# Interface mutations in a minibinder against rhodocoxin

Target, rhodocoxin from Pseudomonadota: MPGVTVILREGEAVAVEAEIGVSMMEAIRNAGIDEVVALCGGSCSCATCHVFVEEGAEALPEMGADEADMLECSLYRQPNSRLSCQLPVTAATAGLVVRIAPEE

Starting minibinder, 93 residues: QPKMTLERAKEILKRVIKRGEEPISPEEAEKSFSEELKKKYEKKAERKLPEHKKEEIYKELIEIAKEGTKSPAMLPMMINLAINLARLIVKNQ

The two are predicted to dock like this:
Amino acid sequence: MPGVTVILREGEAVAVEAEIGVSMMEAIRNAGIDEVVALCGGSCSCATCHVFVEEGAEALPEMGADEADMLECSLYRQPNSRLSCQLPVTAATAGLVVRIAPEE
Amino acid sequence: QPKMTLERAKEILKRVIKRGEEPISPEEAEKSFSEELKKKYEKKAERKLPEHKKEEIYKELIEIAKEGTKSPAMLPMMINLAINLARLIVKNQ
């Protein structure tokens, strides 16, 4: 199981063992981290799964148009913003570091 | 990076609202959308709007969310998105 680092809103870094084949959002929620919410089930109709990719972005797919739309609605959008529901867990995501975006 | 305009905000909001119309089962919706979370978004949607000169932008986007959102469970979140878009427009002026 690839290991991912999740930085919480208060700054704590949590090591998460992520199952290949789920989304990063699912991996974060399965680890018991409630700061990420799965309101829309990955349909890109909400920004509750917004994260900043601190390290490992090269292993991630290109941002889709629906993801870009949602992020344009965010007050906290940064160049490294992604929706974690759109990020698949793969072997290449081992060592990924994400930070949970401020609540909107 | 293009600035957020009212015209662009309307287009984005309408697309997001339409994506949120995808049906999920009533059981999945109930499990995914806790009463605590619903109340949180309702409270955000009720927050006080800025007065007078910029009120028009907020009203217009909130009306689009209210008229376009078919699911009562999604409405508070769509209103929150409309308010965020309005804030981005005002911030860029």

The site on the target had three parts. A helical stretch presented the acidic D66, D69 and E72 beside the nonpolar M70 and C73, with L75 just beyond. A loop contributed L39, C40 and S43 through C46, and the chain ended in two more acidic residues, E103 and E104. In the starting design, binder helix 1 faced the acidic stretch with R8, R15 and R19, helix 3 reached target L39 and the C-terminus, and helix 5 covered target M70, C73 and L75.

All structures and binding outcomes were computed, and none was measured. Each round mutated the parent sequence, meaning the best design up to that point. Residues below belong to the binder unless identified as the target's.

## Round 1: V16L+G20A+P23K

Applied to the starting sequence, V16L+G20A+P23K was predicted to favor binding. All three positions lay in helix 1. P23 had made no consistent contact, whereas K23 rested against target S43 and formed a salt bridge with target D66. L16 kept the valine's contact with target M70 but exchanged target S45 for D69, and A20 only grazed target S45, to which the glycine backbone had hydrogen-bonded. Nearby, I24 gained target C40, while R19 lost its hydrogen bonds to the target backbone at C44 and D66.

The new charge pair was a plausible source of the gain, although this round did not separate the three mutations. The variant became the parent sequence.

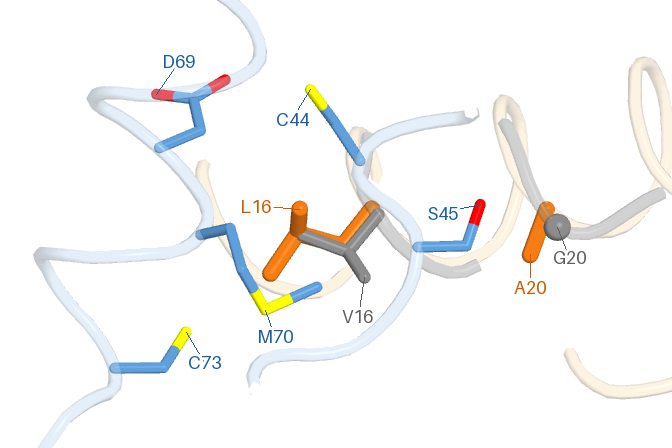
V16L and G20A near target C44, S45, D69, M70 and C73, with old side chains in gray, new ones in orange and target residues in blue. Throughout, dashed lines are the polar contacts of just the one model drawn; some don't hold up in repeat predictions, and the text doesn't count them.

## Round 2: L16E+R19K+N84H

With L16E+R19K+N84H, the binder was predicted to bind far less tightly, and the mutations were dropped. The variant could not be placed reliably on the target, so its contacts were unknown. In the parent, L16 lay against target D69 and M70, R19 paired with target D66 and D69, and N84 in helix 5 hydrogen-bonded to target C73 and E104. A glutamate beside target D69 could have been repelled, but any of the three changes might have contributed.

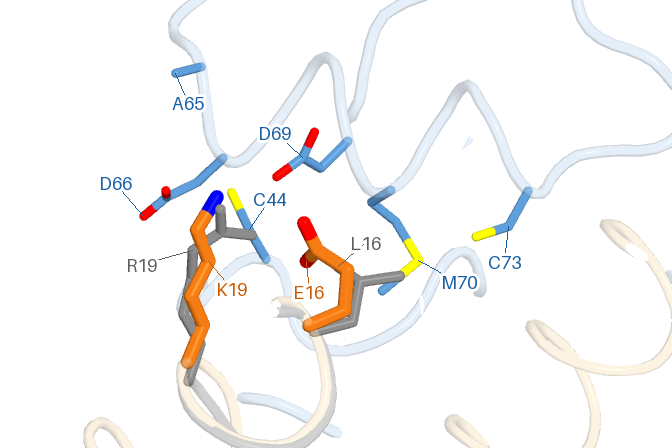
L16E and R19K laid onto the parent's pose, near target D66, D69 and M70.

## Round 3: L16Y

In comparison to the parent sequence, the binder carrying L16Y showed a large loss of predicted affinity. No dependable binding geometry emerged. The leucine had fitted against target D69 and M70, and the much larger phenol side chain probably lacked room between the two helices. Leucine was retained.

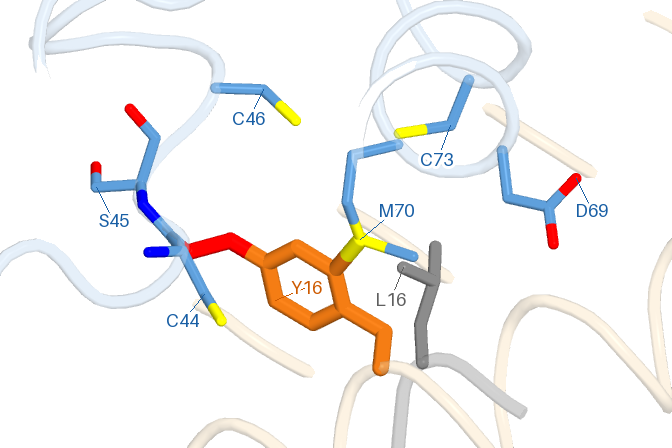
L16Y beside target S45, D69, M70 and C73.

## Round 4: R8K

The next mutation, R8K, left predicted binding about the same. Arginine and lysine each formed a salt bridge from helix 1 to target E72, suggesting that either cation could serve here. A hydrogen bond also appeared between K48 and the backbone of target E104, without a net benefit. The parent kept R8.

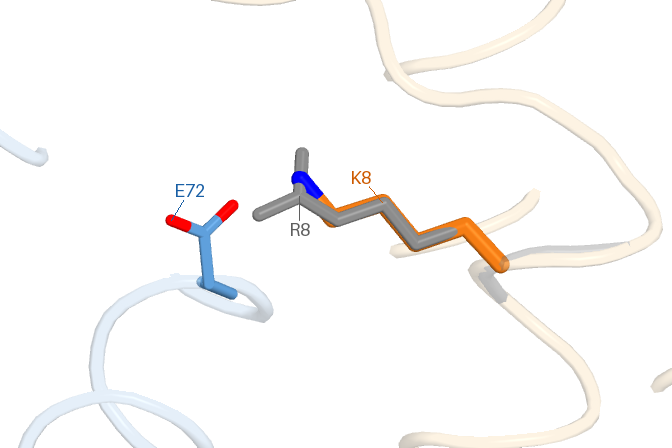
R8K beside target E72.

## Round 5: M77V

Applied to the parent sequence, M77V was roughly binding-neutral in the prediction. The methionine in helix 5 had touched target C46, and the shorter, branched valine touched target L39 instead. One nonpolar contact with the target loop apparently substituted for another. The mutation was not carried forward.

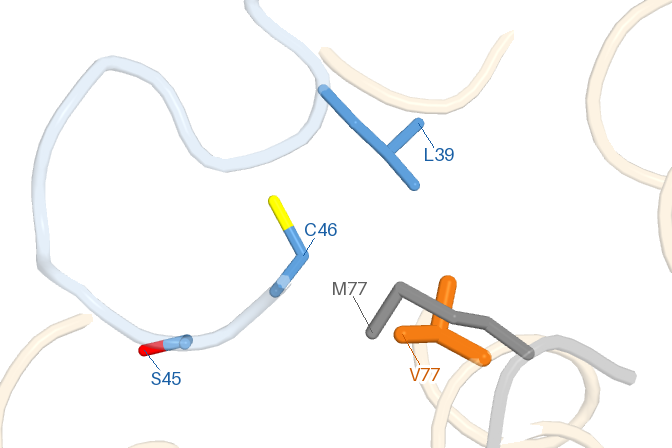
M77V near target L39, S45 and C46.

## Round 6: N84Y

With N84Y, the modelled binder appeared to bind much less tightly. The asparagine had rested on target L75 while hydrogen-bonding to target E104 and the backbone of target C73. The tyrosine variant had no trustworthy placement, but an aromatic ring seemed unlikely to reproduce the short polar links of a compact amide. N84 was kept.

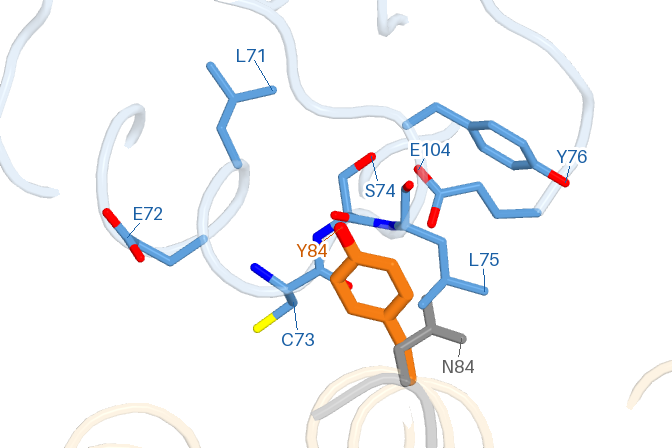
N84Y laid onto the parent's pose, near target C73, S74, L75 and E104.

## Round 7: R87P

Relative to the parent sequence, the binder carrying R87P showed a loss of computed affinity and was set aside. Both residues contacted target L75, but the variant lost the hydrogen bond from N84 to the backbone of target C73 and the salt bridge from K44 to target E103. Proline lacks the backbone NH needed for helical hydrogen bonding, so it may have distorted helix 5 one turn from N84.

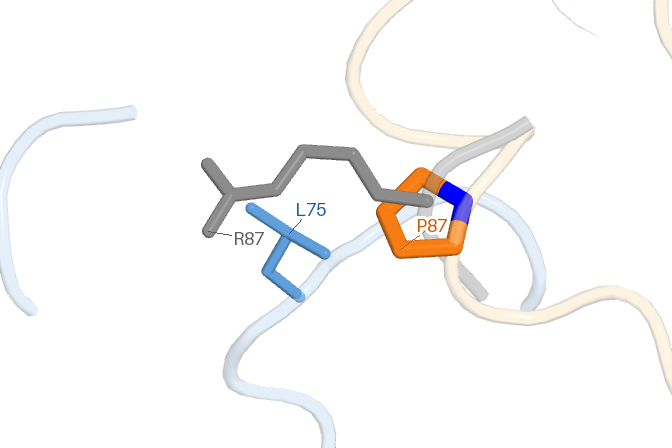
R87P beside target L75.

## Round 8: L16V

This round tested L16V, which helped predicted binding. Valine, the starting residue at this position, contacted target D69 and M70 just as leucine had, and L81 in helix 5 gained a contact with target C73. The smaller side chain may have let the binder settle closer, a reading consistent with the large loss for tyrosine.

The result also suggested that the gain in round 1 had come from G20A, P23K or both. The new parent sequence carried those two mutations with V16 restored.

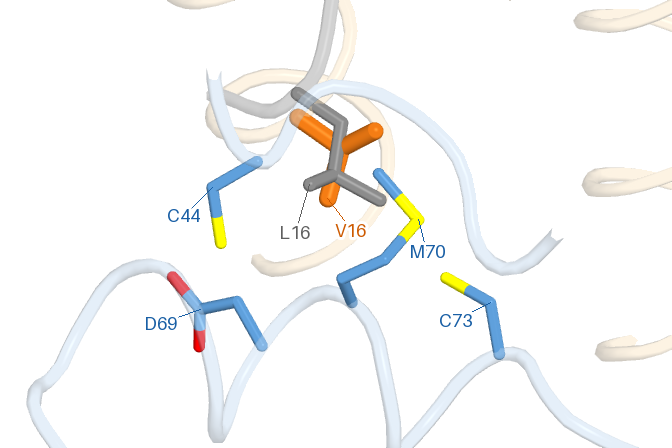
L16V near target C44, D69, M70 and C73.

## Round 9: R15K+K23M+L85Y

Applied to the parent sequence, R15K+K23M+L85Y strongly disfavored predicted binding. K15 preserved the salt bridge to target D69, and Y85 in helix 5 still touched target C73. M23 stayed against target S43 but lost the lysine's hydrogen bond to that residue's backbone and its salt bridge to target D66.

Other contacts shifted as well: V16 and R19 lost target D69, R8 gained it, and M4 and I12 reached target C73. Both the missing charge at position 23 and the added bulk at 85 were possible causes, and their effects could not be separated. None of the mutations was kept.

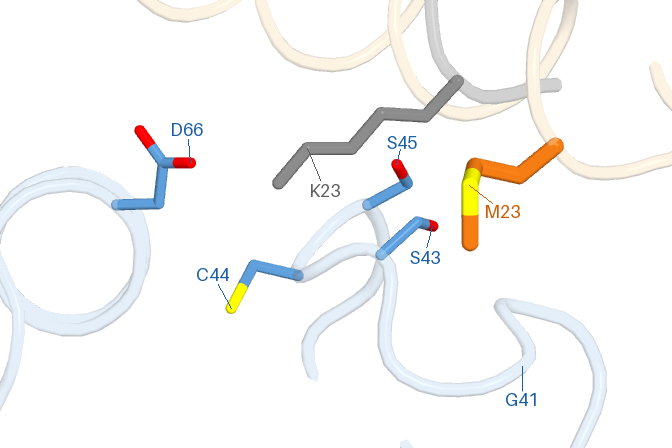
K23M near target S43, C44, S45 and D66.

## Round 10: N84L

With N84L, the binder was expected to bind far less tightly. Leucine is close to asparagine in size, but its side chain cannot form hydrogen bonds, and it only brushed target C73 and E104. In helix 1, I12 and V16 also lost contact with target D69. Together with N84Y, this suggested that position 84 needed hydrogen bonding from a small side chain. The parent was unchanged.

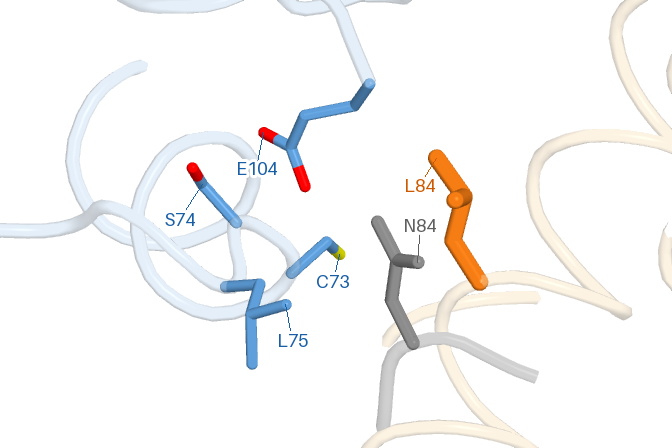
N84L near target C73, S74, L75 and E104.

## Round 11: K48H

In comparison to the parent sequence, the binder carrying K48H showed lower predicted affinity. K48 had extended from helix 3 to hydrogen-bond with the backbone of target E104, whereas histidine made no persistent contact. Being shorter and mostly uncharged at neutral pH, histidine was probably a poorer partner for the target's acidic C-terminus. K48 was retained.

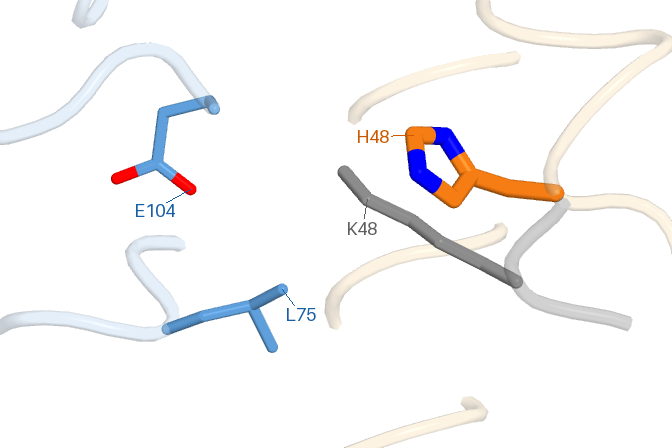
K48H near target L75 and E104.

## Round 12: K23F

Next came K23F, which hurt binding in the prediction and was discarded. Phenylalanine still lay against target S43, but it could neither hydrogen-bond to that residue's backbone nor pair with target D66. Farther away, Y41 lost target L39 and K44 lost target E103. R19 regained hydrogen bonds to the target backbone at C44 and D66, but these apparently did not make up for the lysine's polar contacts.

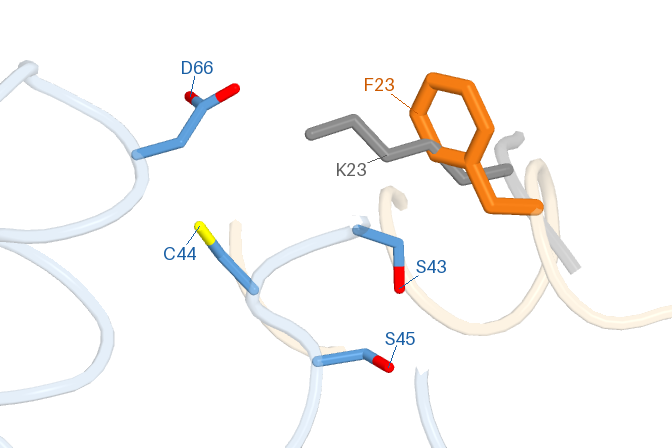
K23F near target S43, C44, S45 and D66.

## Round 13: S32I

Applied to the parent sequence, S32I favored binding in the model. The serine in helix 2 had scarcely reached target L39, whereas isoleucine packed against it, joining F33, L37 and Y41 around the same side chain. More complete burial of that leucine probably explained the gain, which came despite K44 losing its packing against target E103. S32I entered the parent sequence alongside G20A and P23K.

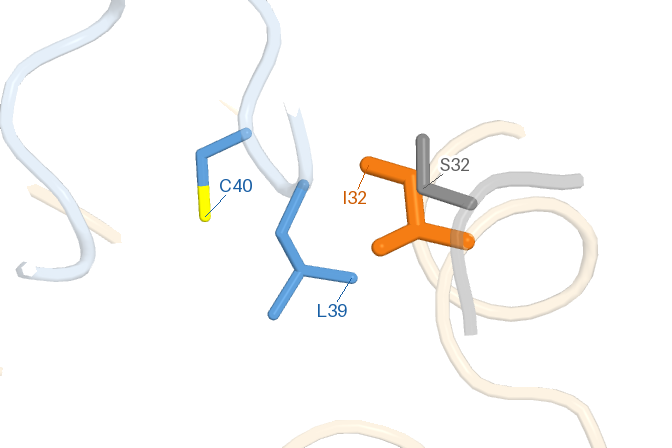
S32I beside target L39 and C40.

## Round 14: R15V+A20L+F33L

With R15V+A20L+F33L, the binder was predicted to bind much more weakly, and its position on the target was too uncertain to assign contacts. Valine removed the charge with which R15 had paired with target D69. A20L added bulk where alanine had just grazed target S45, and F33L removed an aromatic ring from the binder loop touching target L39. Each was a possible liability, but none was tested alone, and the parent stood.

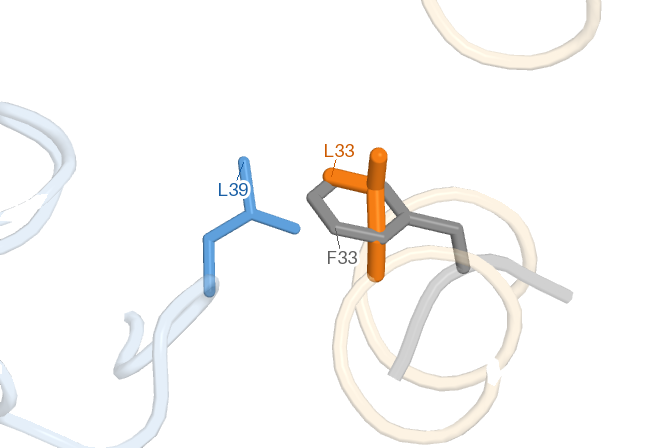
F33L beside target L39.

## Round 15: L75R

Compared with the parent sequence, the binder carrying L75R showed essentially no change in computed affinity. Binder position 75, in helix 5 and distinct from target L75, made no regular contact as either leucine or arginine. The added positive charge presumably sat too far from the target's acidic residues to matter. It was not adopted.

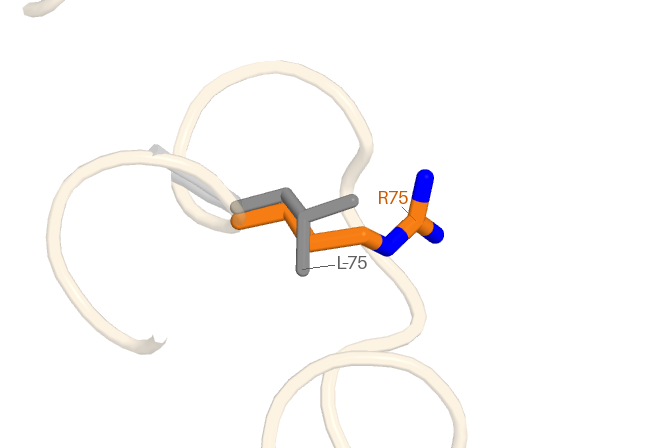
L75R on the binder, with no target residue close enough to be drawn.

## Round 16: I89V

The following mutation, I89V, made little difference to predicted binding. Neither side chain engaged the target from this part of helix 5, so shortening it by one carbon apparently left the interface undisturbed. The parent kept I89.

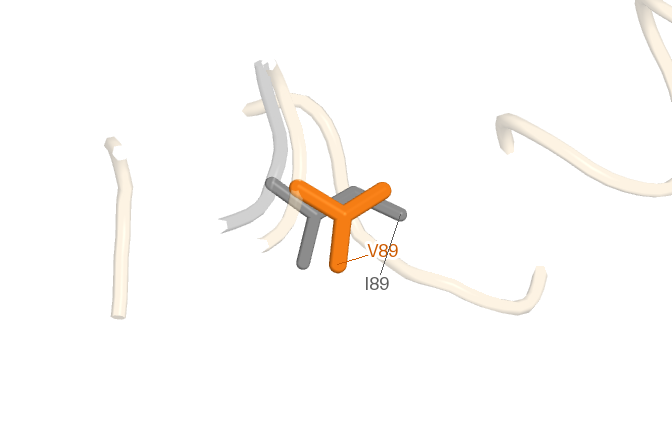
I89V, with no target residue near enough to appear.

## Round 17: K23P

Applied to the parent sequence, K23P was predicted to disfavor binding strongly. Restoring the starting proline removed the salt bridge to target D66 and the hydrogen bond to target S43, leaving only a glancing contact with the latter. I24 also lost target C40, and L81 lost target C73.

This reversal isolated one mutation from round 1 and supported P23K as a major source of that gain. The loss was larger than for phenylalanine, perhaps because proline also constrained the backbone at the end of helix 1. K23 was retained.

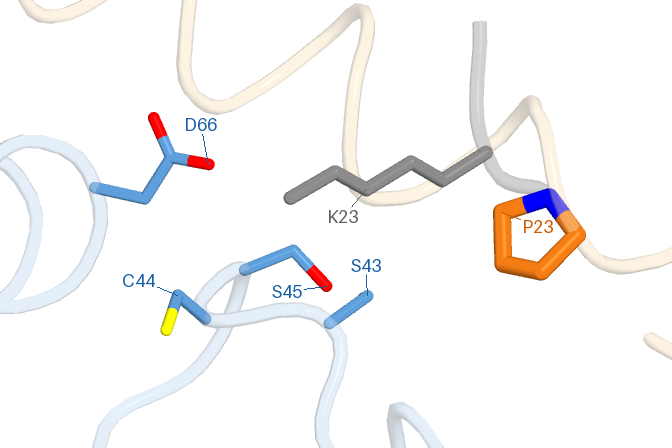
K23P near target S43, C44, S45 and D66.

## Round 18: K40H

With K40H, the modelled binder appeared to bind less tightly. The lysine in helix 3 had formed a salt bridge with target E103, which histidine hardly reached. As at position 48, the likely cause was a loss of both length and positive charge opposite the target's C-terminus. The mutation was not kept.

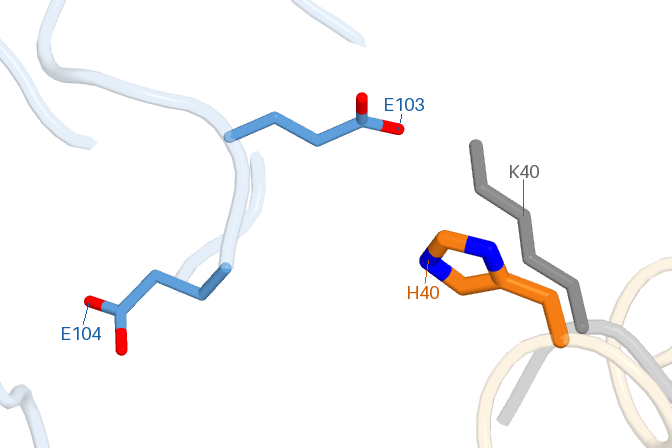
K40H near target E103 and E104.

## Final design: G20A+P23K+S32I

The best design was the parent sequence established in round 13. It was predicted to bind far better than the start, and its interface was modelled with confidence.

Final sequence: QPKMTLERAKEILKRVIKRAEEKISPEEAEKIFSEELKKKYEKKAERKLPEHKKEEIYKELIEIAKEGTKSPAMLPMMINLAINLARLIVKNQ

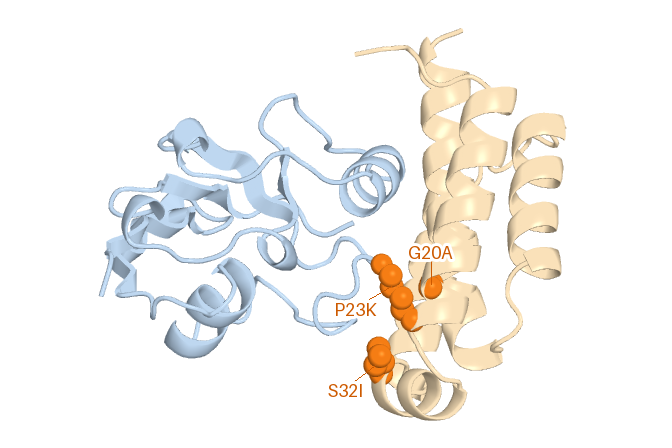
The whole final complex, with the target in pale blue, the binder in pale orange and the side chains of A20, K23 and I32 as orange spheres.

## What the predictions favored against rhodocoxin

The predictions favored long, positively charged side chains opposite both acidic regions of the target. On helix 1, R8, R15, R19 and K23 paired with target E72, D69 and D66. Lysine served about as well as arginine at position 8, and it outperformed phenylalanine and proline at 23. On helix 3, K40, K44 and K48 held target E103 and E104, and histidine was a poorer choice at both positions tested.

Nonpolar contacts worked best when sized to the site. Valine at 16 suited target D69 and M70 better than leucine, and tyrosine was strongly disfavored. Isoleucine at 32 added to the cluster of F33, L37 and Y41 around target L39, while L81, L85 and L88 covered target M70, C73 and L75. Amid those helix 5 leucines, position 84 favored the small, polar asparagine, which linked the backbone of target C73 with target E104.

The changes to avoid, by these predictions, were aromatic bulk at 16, leucine or tyrosine at 84, loss of the lysines at 23, 40 or 48, and proline at 23 or 87. Mutations away from the interface, at binder positions 75 and 89, offered no predicted benefit.